A lysine projects from a helix of very short patch repair endonuclease, a DNA repair enzyme from Pseudomonadota, with two isoleucines beside it. This surface is the target for a nanobody (VHH). All structures and outcomes here come from a structural model, so they are plausible predictions that no experiment has verified.

Target sequence: MADIVDNATRSRMMAGIKGKNTSPELYVRKALHARGFRFRIHTTHLPGKPDLVLPKYKAAIFVHGCFWHGHNCHYFKIPKTRTEFWLAKIEGNKKRDIQQIKSLNNNGWRVLIIWECAVRQAKAEKTDILTDHIAQWLLDNSEFEQIQQQSEPSKLQ

Starting nanobody: QVQLQESGGGLVQAGGSLRLSCAASGSFFSIGYNDWDRQAPGKQRELVATILSPTLISYADSVKGRFTISRDNAKNTVYLQMNSLKPEDTAVYYCNANIRFPGGGSERYWGQGTQVTVSS

Predicted complex (target, then binder):
Amino acid sequence: MADIVDNATRSRMMAGIKGKNTSPELYVRKALHARGFRFRIHTTHLPGKPDLVLPKYKAAIFVHGCFWHGHNCHYFKIPKTRTEFWLAKIEGNKKRDIQQIKSLNNNGWRVLIIWECAVRQAKAEKTDILTDHIAQWLLDNSEFEQIQQQSEPSKLQ
Amino acid sequence: QVQLQESGGGLVQAGGSLRLSCAASGSFFSIGYNDWDRQAPGKQRELVATILSPTLISYADSVKGRFTISRDNAKNTVYLQMNSLKPEDTAVYYCNANIRFPGGGSERYWGQGTQVTVSS
Repeated sequence: MADIVDNATRSRMMAGIKGKNTSPELYVRKALHARGFRFRIHTTHLPGKPDLVLPKYKAAIFVHGCFWHGHNCHYFKIPKTRTEFWLAKIEGNKKRDIQQIKSLNNNGWRVLIIWECAVRQAKAEKTDILTDHIAQWLLDNSEFEQIQQQSEPSKLQ
Repeated sequence: QVQLQESGGGLVQAGGSLRLSCAASGSFFSIGYNDWDRQAPGKQRELVATILSPTLISYADSVKGRFTISRDNAKNTVYLQMNSLKPEDTAVYYCNANIRFPGGGSERYWGQGTQVTVSS
């Protein structure tokens, strides 16, 4: 079956399948390192193999591709060929993601999902809003949060 | 301390609908995720649905397409809309939640259960 996604999207899909060193992941690592946070990468003994682990904060961070994990945003485009196949595959990934988040939370780990669209927005707008949000989340006690592309100011609440 | 209170159970004919509610009350907490579980007589408890956020929801295969989980964060209440009920849906339905407190840590809290009986 032909894949109708462009080359950049295919590369992100393949990187997401392998689960490491994606472009959005590298952006987040660089931003946090610049802020002085210490983290481990590619930890294999935690559920879901989080992209970043910060033991000081009992935090596990996943940087999710919007297509592969089915995030409904402006950058998510449902393939027009083999639509039911891709939707079933994405639904399976979402179900797995939910189980891994629950497992981490049940073991005392805080979980942050950073969606690709949030990273793309930060890069395009050249702002620190995403990095500030991550830093604030690490410092508070929230057990779970998702950071996605921000809408117009009327949605700031 | 947090209390979970289910409501909305009862007797319904096959093909009918029920809406279960589970309200969390207490002070100084937030809700991480909510589950609905069920247990039929003589059977092990099974997970029916999970909600972590409006976009992170999963269902047991046996109820997919018939049941809908939702949450009203302002009321700290989770719902289970059950449509096209079948006799095999007869069970005690339990809500539970992963509750987080300001000092860190979290605990899983359970409601008392509400009986759902589906007759032919």

Residues are numbered sequentially along each chain, without an antibody numbering scheme. That lysine is target Lys102, and the isoleucines are Ile98 and Ile101. Every change is made to the nanobody, and each design is compared with the baseline, the best design so far.

In CDR2, Leu52 packs against target Ile98 and Ile101, while Ser58 grazes target Lys95, Ile98 and Gln99. What happens with L52E and S58M?

Result: The modelled interaction gets much weaker, and no reliable binding pose emerges. Placing a charged glutamate against two isoleucines is probably costly, though the methionine may contribute.

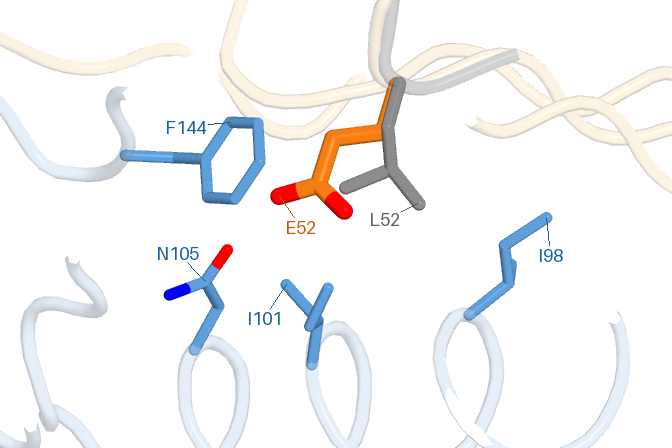
L52E is overlaid on the baseline pose near target Ile98, Ile101 and Phe144, with the old side chain gray, the new one orange and target residues blue. Throughout, dashed lines are the polar contacts of just the one model drawn; a bond that most other predictions lack is treated as absent in the text.

Tyr33 in CDR1 rests on target Lys102 and hydrogen-bonds to target Asn106. Leu56 in CDR2 lies against target Ile98, Phe144 and Gln146. How do Y33A and L56F fare?

Result: Predicted affinity is far lower, with no dependable pose. Alanine gives up the ring and hydroxyl, and phenylalanine may crowd its neighbors, so either could be responsible.

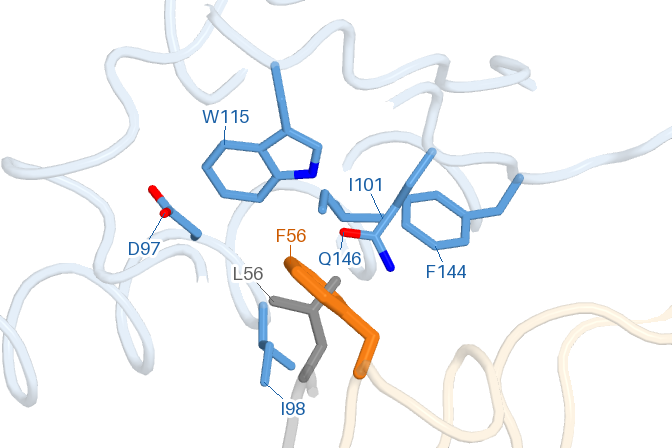
L56F is shown with target Ile98, Phe144 and Gln146.

Leu52 sits on the target's two isoleucines, and Ser106 in CDR3 hydrogen-bonds to target Glu143. What follows from L52V and S106A?

Result: The pair is predicted to stabilize the complex greatly and becomes the baseline. Val52 keeps both isoleucine contacts and adds target Phe144, while Ala106 only brushes the target. Tyr33 now also packs on target Asn105 and Asn106, and Phe29 on target Asn141, though Leu56 leaves target Gln146. A shorter hydrophobic side chain may let the surfaces settle closer, but the two changes are not tested separately.

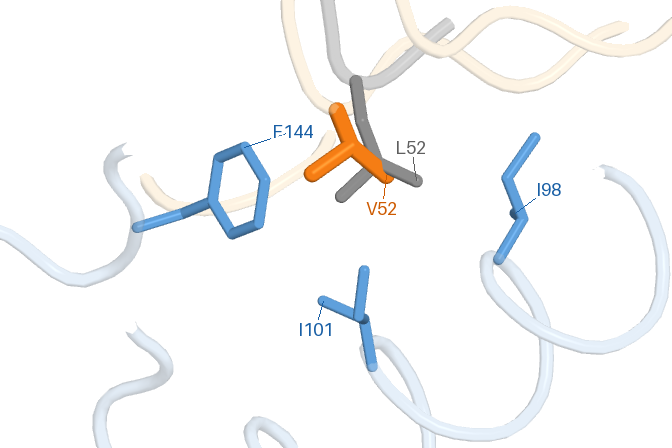
L52V is shown with target Ile98, Ile101 and Phe144.

In CDR1, Phe29 leans on target Asn141, and Asp35 forms a salt bridge with target Lys102. What is the effect of F29L with D35T?

Result: The modelled interaction becomes far weaker, and the nanobody has no clear placement. Threonine cannot supply the negative charge that pairs with the lysine, which is the likelier cause.

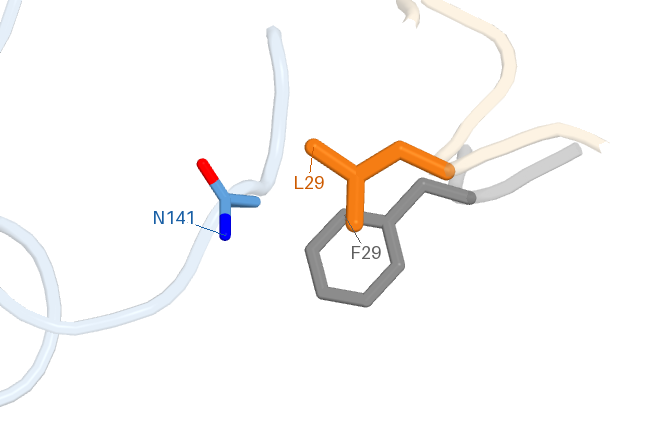
F29L is overlaid on the baseline pose beside target Asn141.

Ser58 lightly touches target Lys95 and Ile98, and Asn98 in CDR3 packs against target Asn105. Where do S58D and N98H lead?

Result: Predicted affinity is higher, and both changes join the baseline. Asp58 forms a salt bridge with target Lys95, despite lying near the like-charged target Glu91, which loses its bridge to framework Lys64. His98 stays against target Asn105 and hydrogen-bonds to its backbone and to target Glu143. Arg100 and Phe101 also reach target Asn141. The new polar pairings plausibly outweigh the losses.

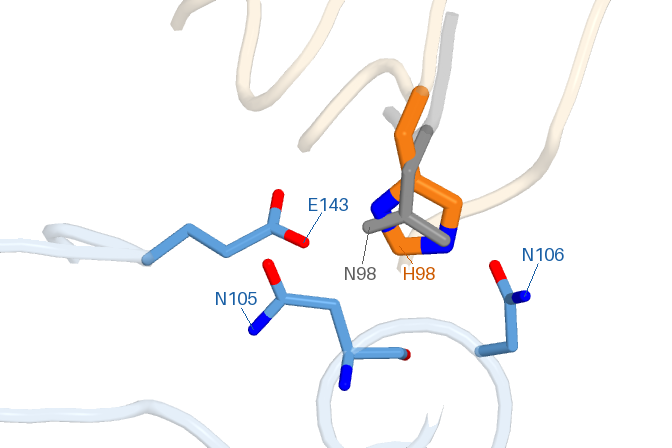
N98H is shown with target Asn105, Asn106 and Glu143.

Ile57 in CDR2 skims target Ile98. Arg100 in CDR3 packs on target Asn141, Glu143 and the like-charged Arg110. What do I57Q and R100K do?

Result: They are predicted to destabilize the complex severely. Gln57 still skims target Ile98, and Lys100 gains a salt bridge with target Glu143 but drops its other contacts. Phe101 loses its backbone hydrogen bond to target Asn141. These shifts do not clearly explain so large a decline.

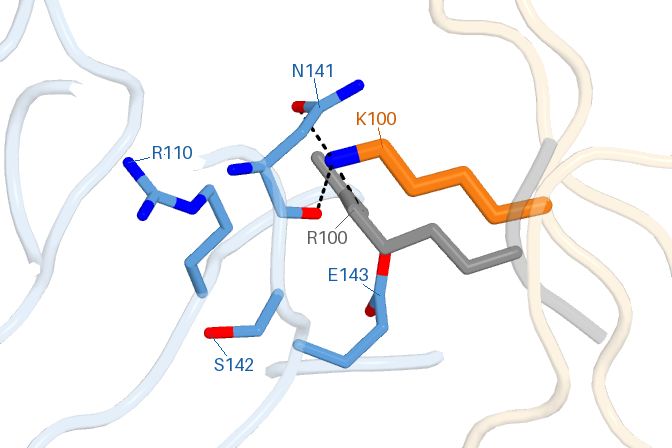
R100K is shown with target Arg110, Asn141 and Glu143.

Leu56 rests on target Ile98, and Pro102 in CDR3 just reaches target Asn141. How does a design with L56V and P102L compare?

Result: Predicted affinity is much lower. Val56 touches target Ile98 and Phe144, Leu102 remains peripheral, and Arg100 slips off target Asn141. The contacts offer little explanation, though replacing proline may loosen the loop.

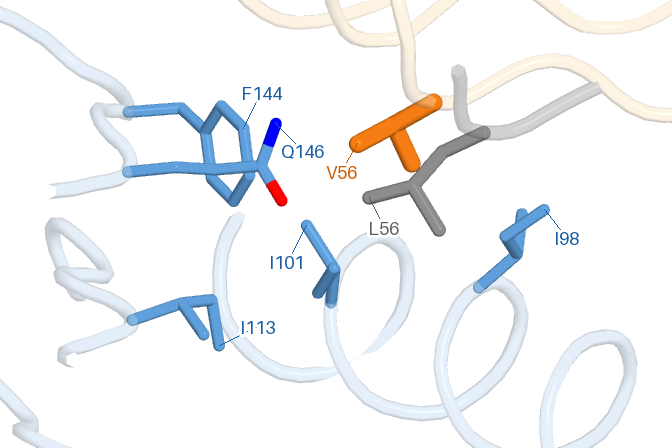
L56V is shown with target Ile98, Ile101 and Phe144.

Tyr33 covers target Lys102, Asn105 and Asn106. Thr50 in CDR2 packs on target Ile98 and Lys102 and hydrogen-bonds to the lysine. What comes of Y33L and T50V?

Result: The modelled interaction gets much weaker. Leu33 makes no lasting contact, Val50 keeps only target Ile98, and Arg100 leaves target Glu143. Both changes remove a hydroxyl, probably depriving the area around target Lys102 of polar partners.

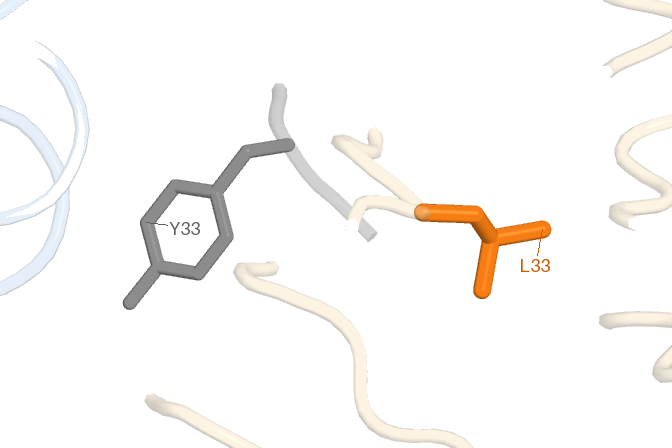
Y33L is shown with the old binder overlaid on the new pose and no target residue near enough to draw.

Gly32 in CDR1 lies at the edge of target Glu143, and Asp35 pairs with target Lys102. What about G32L with D35G?

Result: A large destabilization is predicted, with no convincing pose. The salt bridge is no longer possible, and moving glycine from one position to another may also distort CDR1.

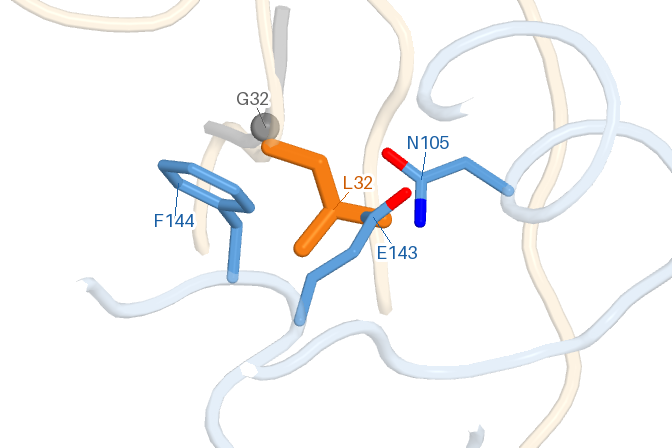
G32L is overlaid on the baseline pose near target Asn105, Glu143 and Phe144.

Val52 now packs on target Ile101 and Phe144, and neighboring Ser53 hydrogen-bonds to target Gln146. How does the complex respond to V52H and S53Y?

Result: Predicted affinity is lower. His52 keeps target Phe144 and hydrogen-bonds to target Asn105, but it leaves target Ile101, and His98 loses its bond to the target Asn105 backbone. Tyr53 merely grazes target Phe144. Tyr59 and Lys64 regain polar contacts, but these apparently fail to offset a poorer fit for the two rings.

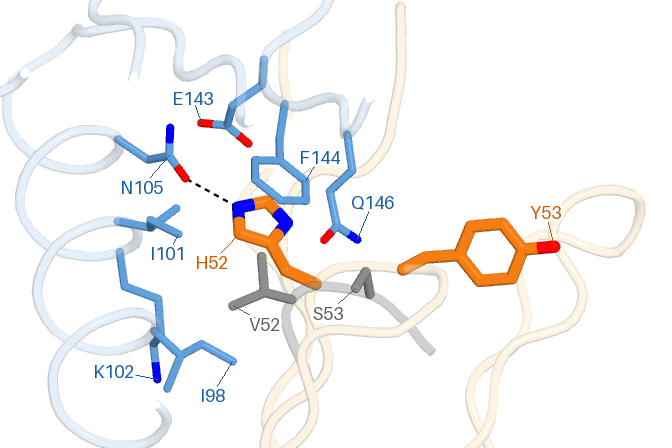
V52H and S53Y are shown with target Ile101, Asn105, Phe144 and Gln146.

Tyr33 hydrogen-bonds to target Asn106 while lying on target Lys102, and Ser53 bonds to target Gln146. What is predicted for Y33R and S53Y?

Result: The modelled interaction is far weaker, and the pose becomes uncertain. Arginine would bring positive charge next to the target's lysine. It is the stronger suspect, since Tyr53 was compatible with a pose in the previous design.

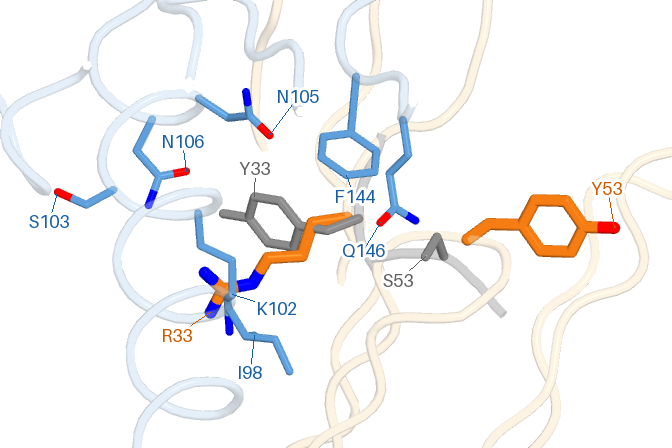
Y33R and S53Y are overlaid on the baseline pose near target Lys102, Asn106 and Gln146.

The same two residues, with their bonds to target Asn106 and Gln146, can take branched side chains instead. How do Y33T and S53I perform?

Result: The pair is predicted to destabilize the complex sharply. Thr33 scarcely reaches target Lys102, Asn105 and Glu143, while Ile53 packs on target Phe144 and Gln146 without a hydrogen bond. Threonine has a hydroxyl but seems too short to stand in for tyrosine.

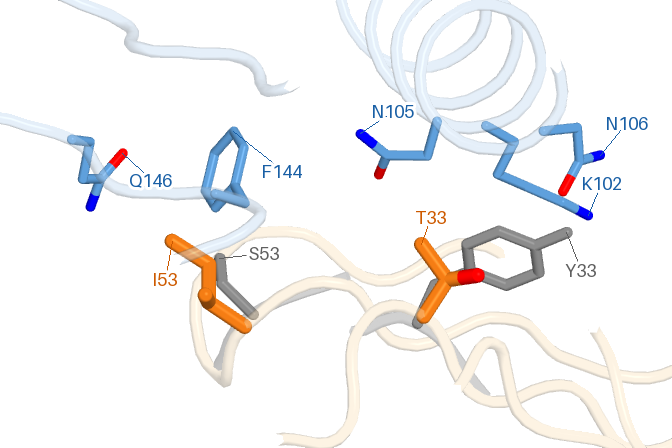
Y33T and S53I are shown with target Lys102, Asn106, Phe144 and Gln146.

Phe29 has no lasting target contact in the current baseline, and Phe101 in CDR3 makes a backbone hydrogen bond to target Asn141. What happens with F29L and F101I?

Result: Predicted affinity is about the same, so the baseline stays. Leu29 and Ser30 engage target Asn141, while Ile101 disengages, His98 loses its bond to target Glu143, and Arg100 leaves target Arg110. The exchanges appear to balance. Tolerance of F29L here also points toward D35T as the cause of the earlier decline.

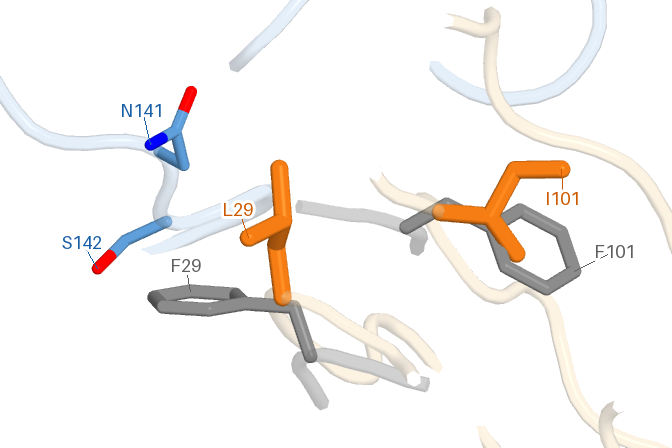
F29L and F101I are shown with target Asn141 and Ser142.

Arg100 lies against target Arg110, Asn141 and Glu143, next to the backbone bond from Phe101 to target Asn141. What do R100S and F101Y bring?

Result: The modelled interaction is essentially unchanged, and neither change is kept. Ser100 packs on target Glu143 and bonds to the target Asn141 backbone, Tyr101 preserves the existing backbone bond, and Phe29 and Leu56 add some packing. Position 100 evidently needs no positive charge, which casts suspicion on I57Q in the earlier pairing with R100K.

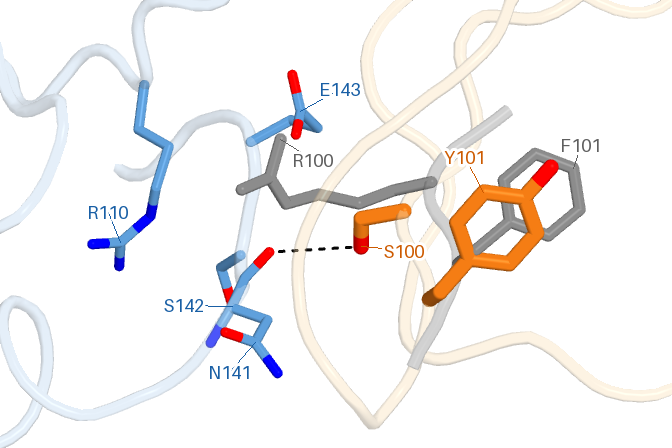
R100S and F101Y are shown with target Arg110, Asn141 and Glu143.

Phe29 makes no steady contact, and Pro102 only brushes target Asn141. What is the outcome of F29H and P102H?

Result: Predicted stability hardly moves, and the baseline stands. His29 packs on target Asn141, and His102 makes a backbone hydrogen bond to it. Contacts with this loop seem to add little, and proline itself appears dispensable, leaving L56V a plausible culprit in its pairing with P102L.

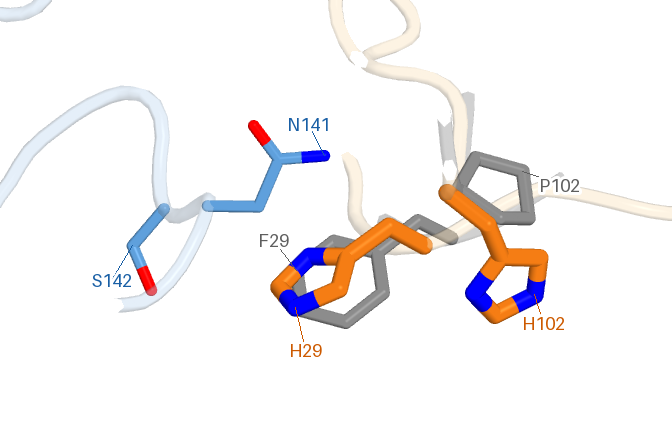
F29H and P102H are shown with target Asn141 and Ser142.

Asp35 and Asp58 form salt bridges with target Lys102 and Lys95, respectively. How do D35E and D58W affect the complex?

Result: The modelled interaction gets weaker. Glu35 keeps its bridge, but Thr50 loses its hydrogen bond to target Lys102, perhaps because the longer acid shifts the lysine. Trp58 packs on target Lys95 without pairing with its charge. Either loss could matter.

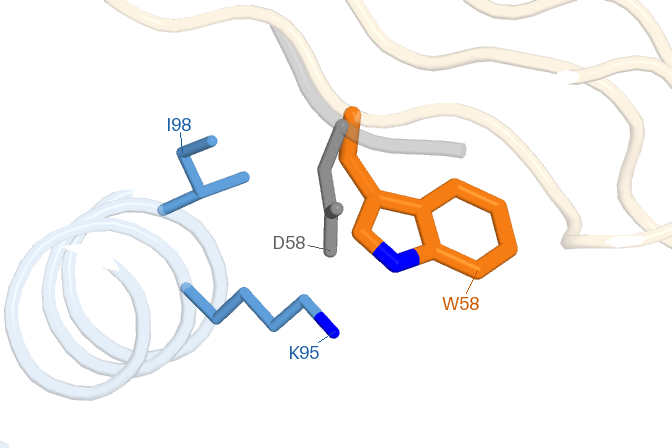
D58W is shown with target Lys95 and Ile98.

Asp35 pairs with target Lys102, and Leu56 lies on target Ile98. What follows from D35Y and L56I?

Result: Predicted affinity is far lower, and no trustworthy pose is found. Tyrosine replaces a compact acid with a bulky neutral ring, and isoleucine, like valine, branches close to the backbone and may fit less well than leucine.

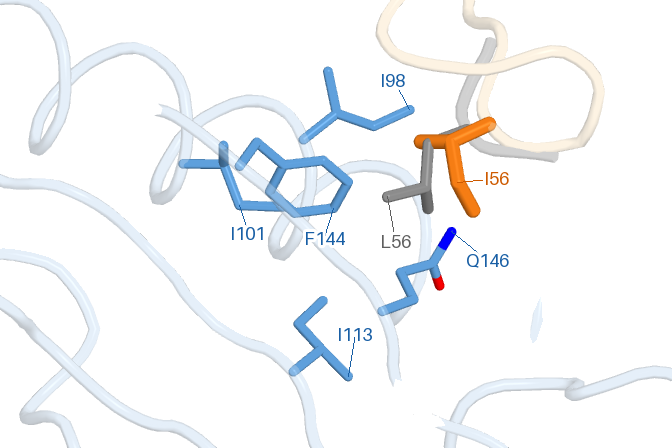
L56I is overlaid on the baseline pose near target Ile98, Ile101 and Phe144.

The best design overall carries L52V, S58D, N98H and S106A. Its predicted affinity is far higher than that of the starting nanobody, and its interface is modelled with confidence.

Final nanobody: QVQLQESGGGLVQAGGSLRLSCAASGSFFSIGYNDWDRQAPGKQRELVATIVSPTLIDYADSVKGRFTISRDNAKNTVYLQMNSLKPEDTAVYYCNAHIRFPGGGAERYWGQGTQVTVSS

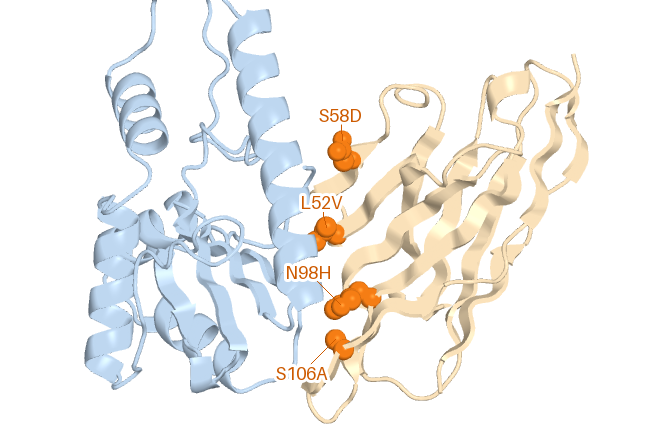
The whole final complex is shown with the target pale blue, the binder pale orange and the side chains that differ from the start as orange spheres.

The predictions favor a binder that surrounds target Lys102 with Tyr33, Asp35 and Thr50: an aromatic ring, a short acid and a hydroxyl. Every design that replaces the tyrosine or removes the acid's charge has much lower predicted affinity, although each also carries a second change.

Against target Ile98, Ile101 and Phe144, they favor modest hydrophobic side chains, Val52 and Leu56. Around that patch, the preferred partners are polar: Ser53 for target Gln146, Asp58 for target Lys95, and His98 for target Asn105 and Glu143. Positions 29 and 100 to 102, near target Asn141, accept several substitutions without predicted gain.

The changes to avoid, on these predictions, are a charged or ring-shaped side chain at 52, bulk at 53, a differently shaped hydrophobic residue at 56, and anything that takes away the partners of the target's two lysines.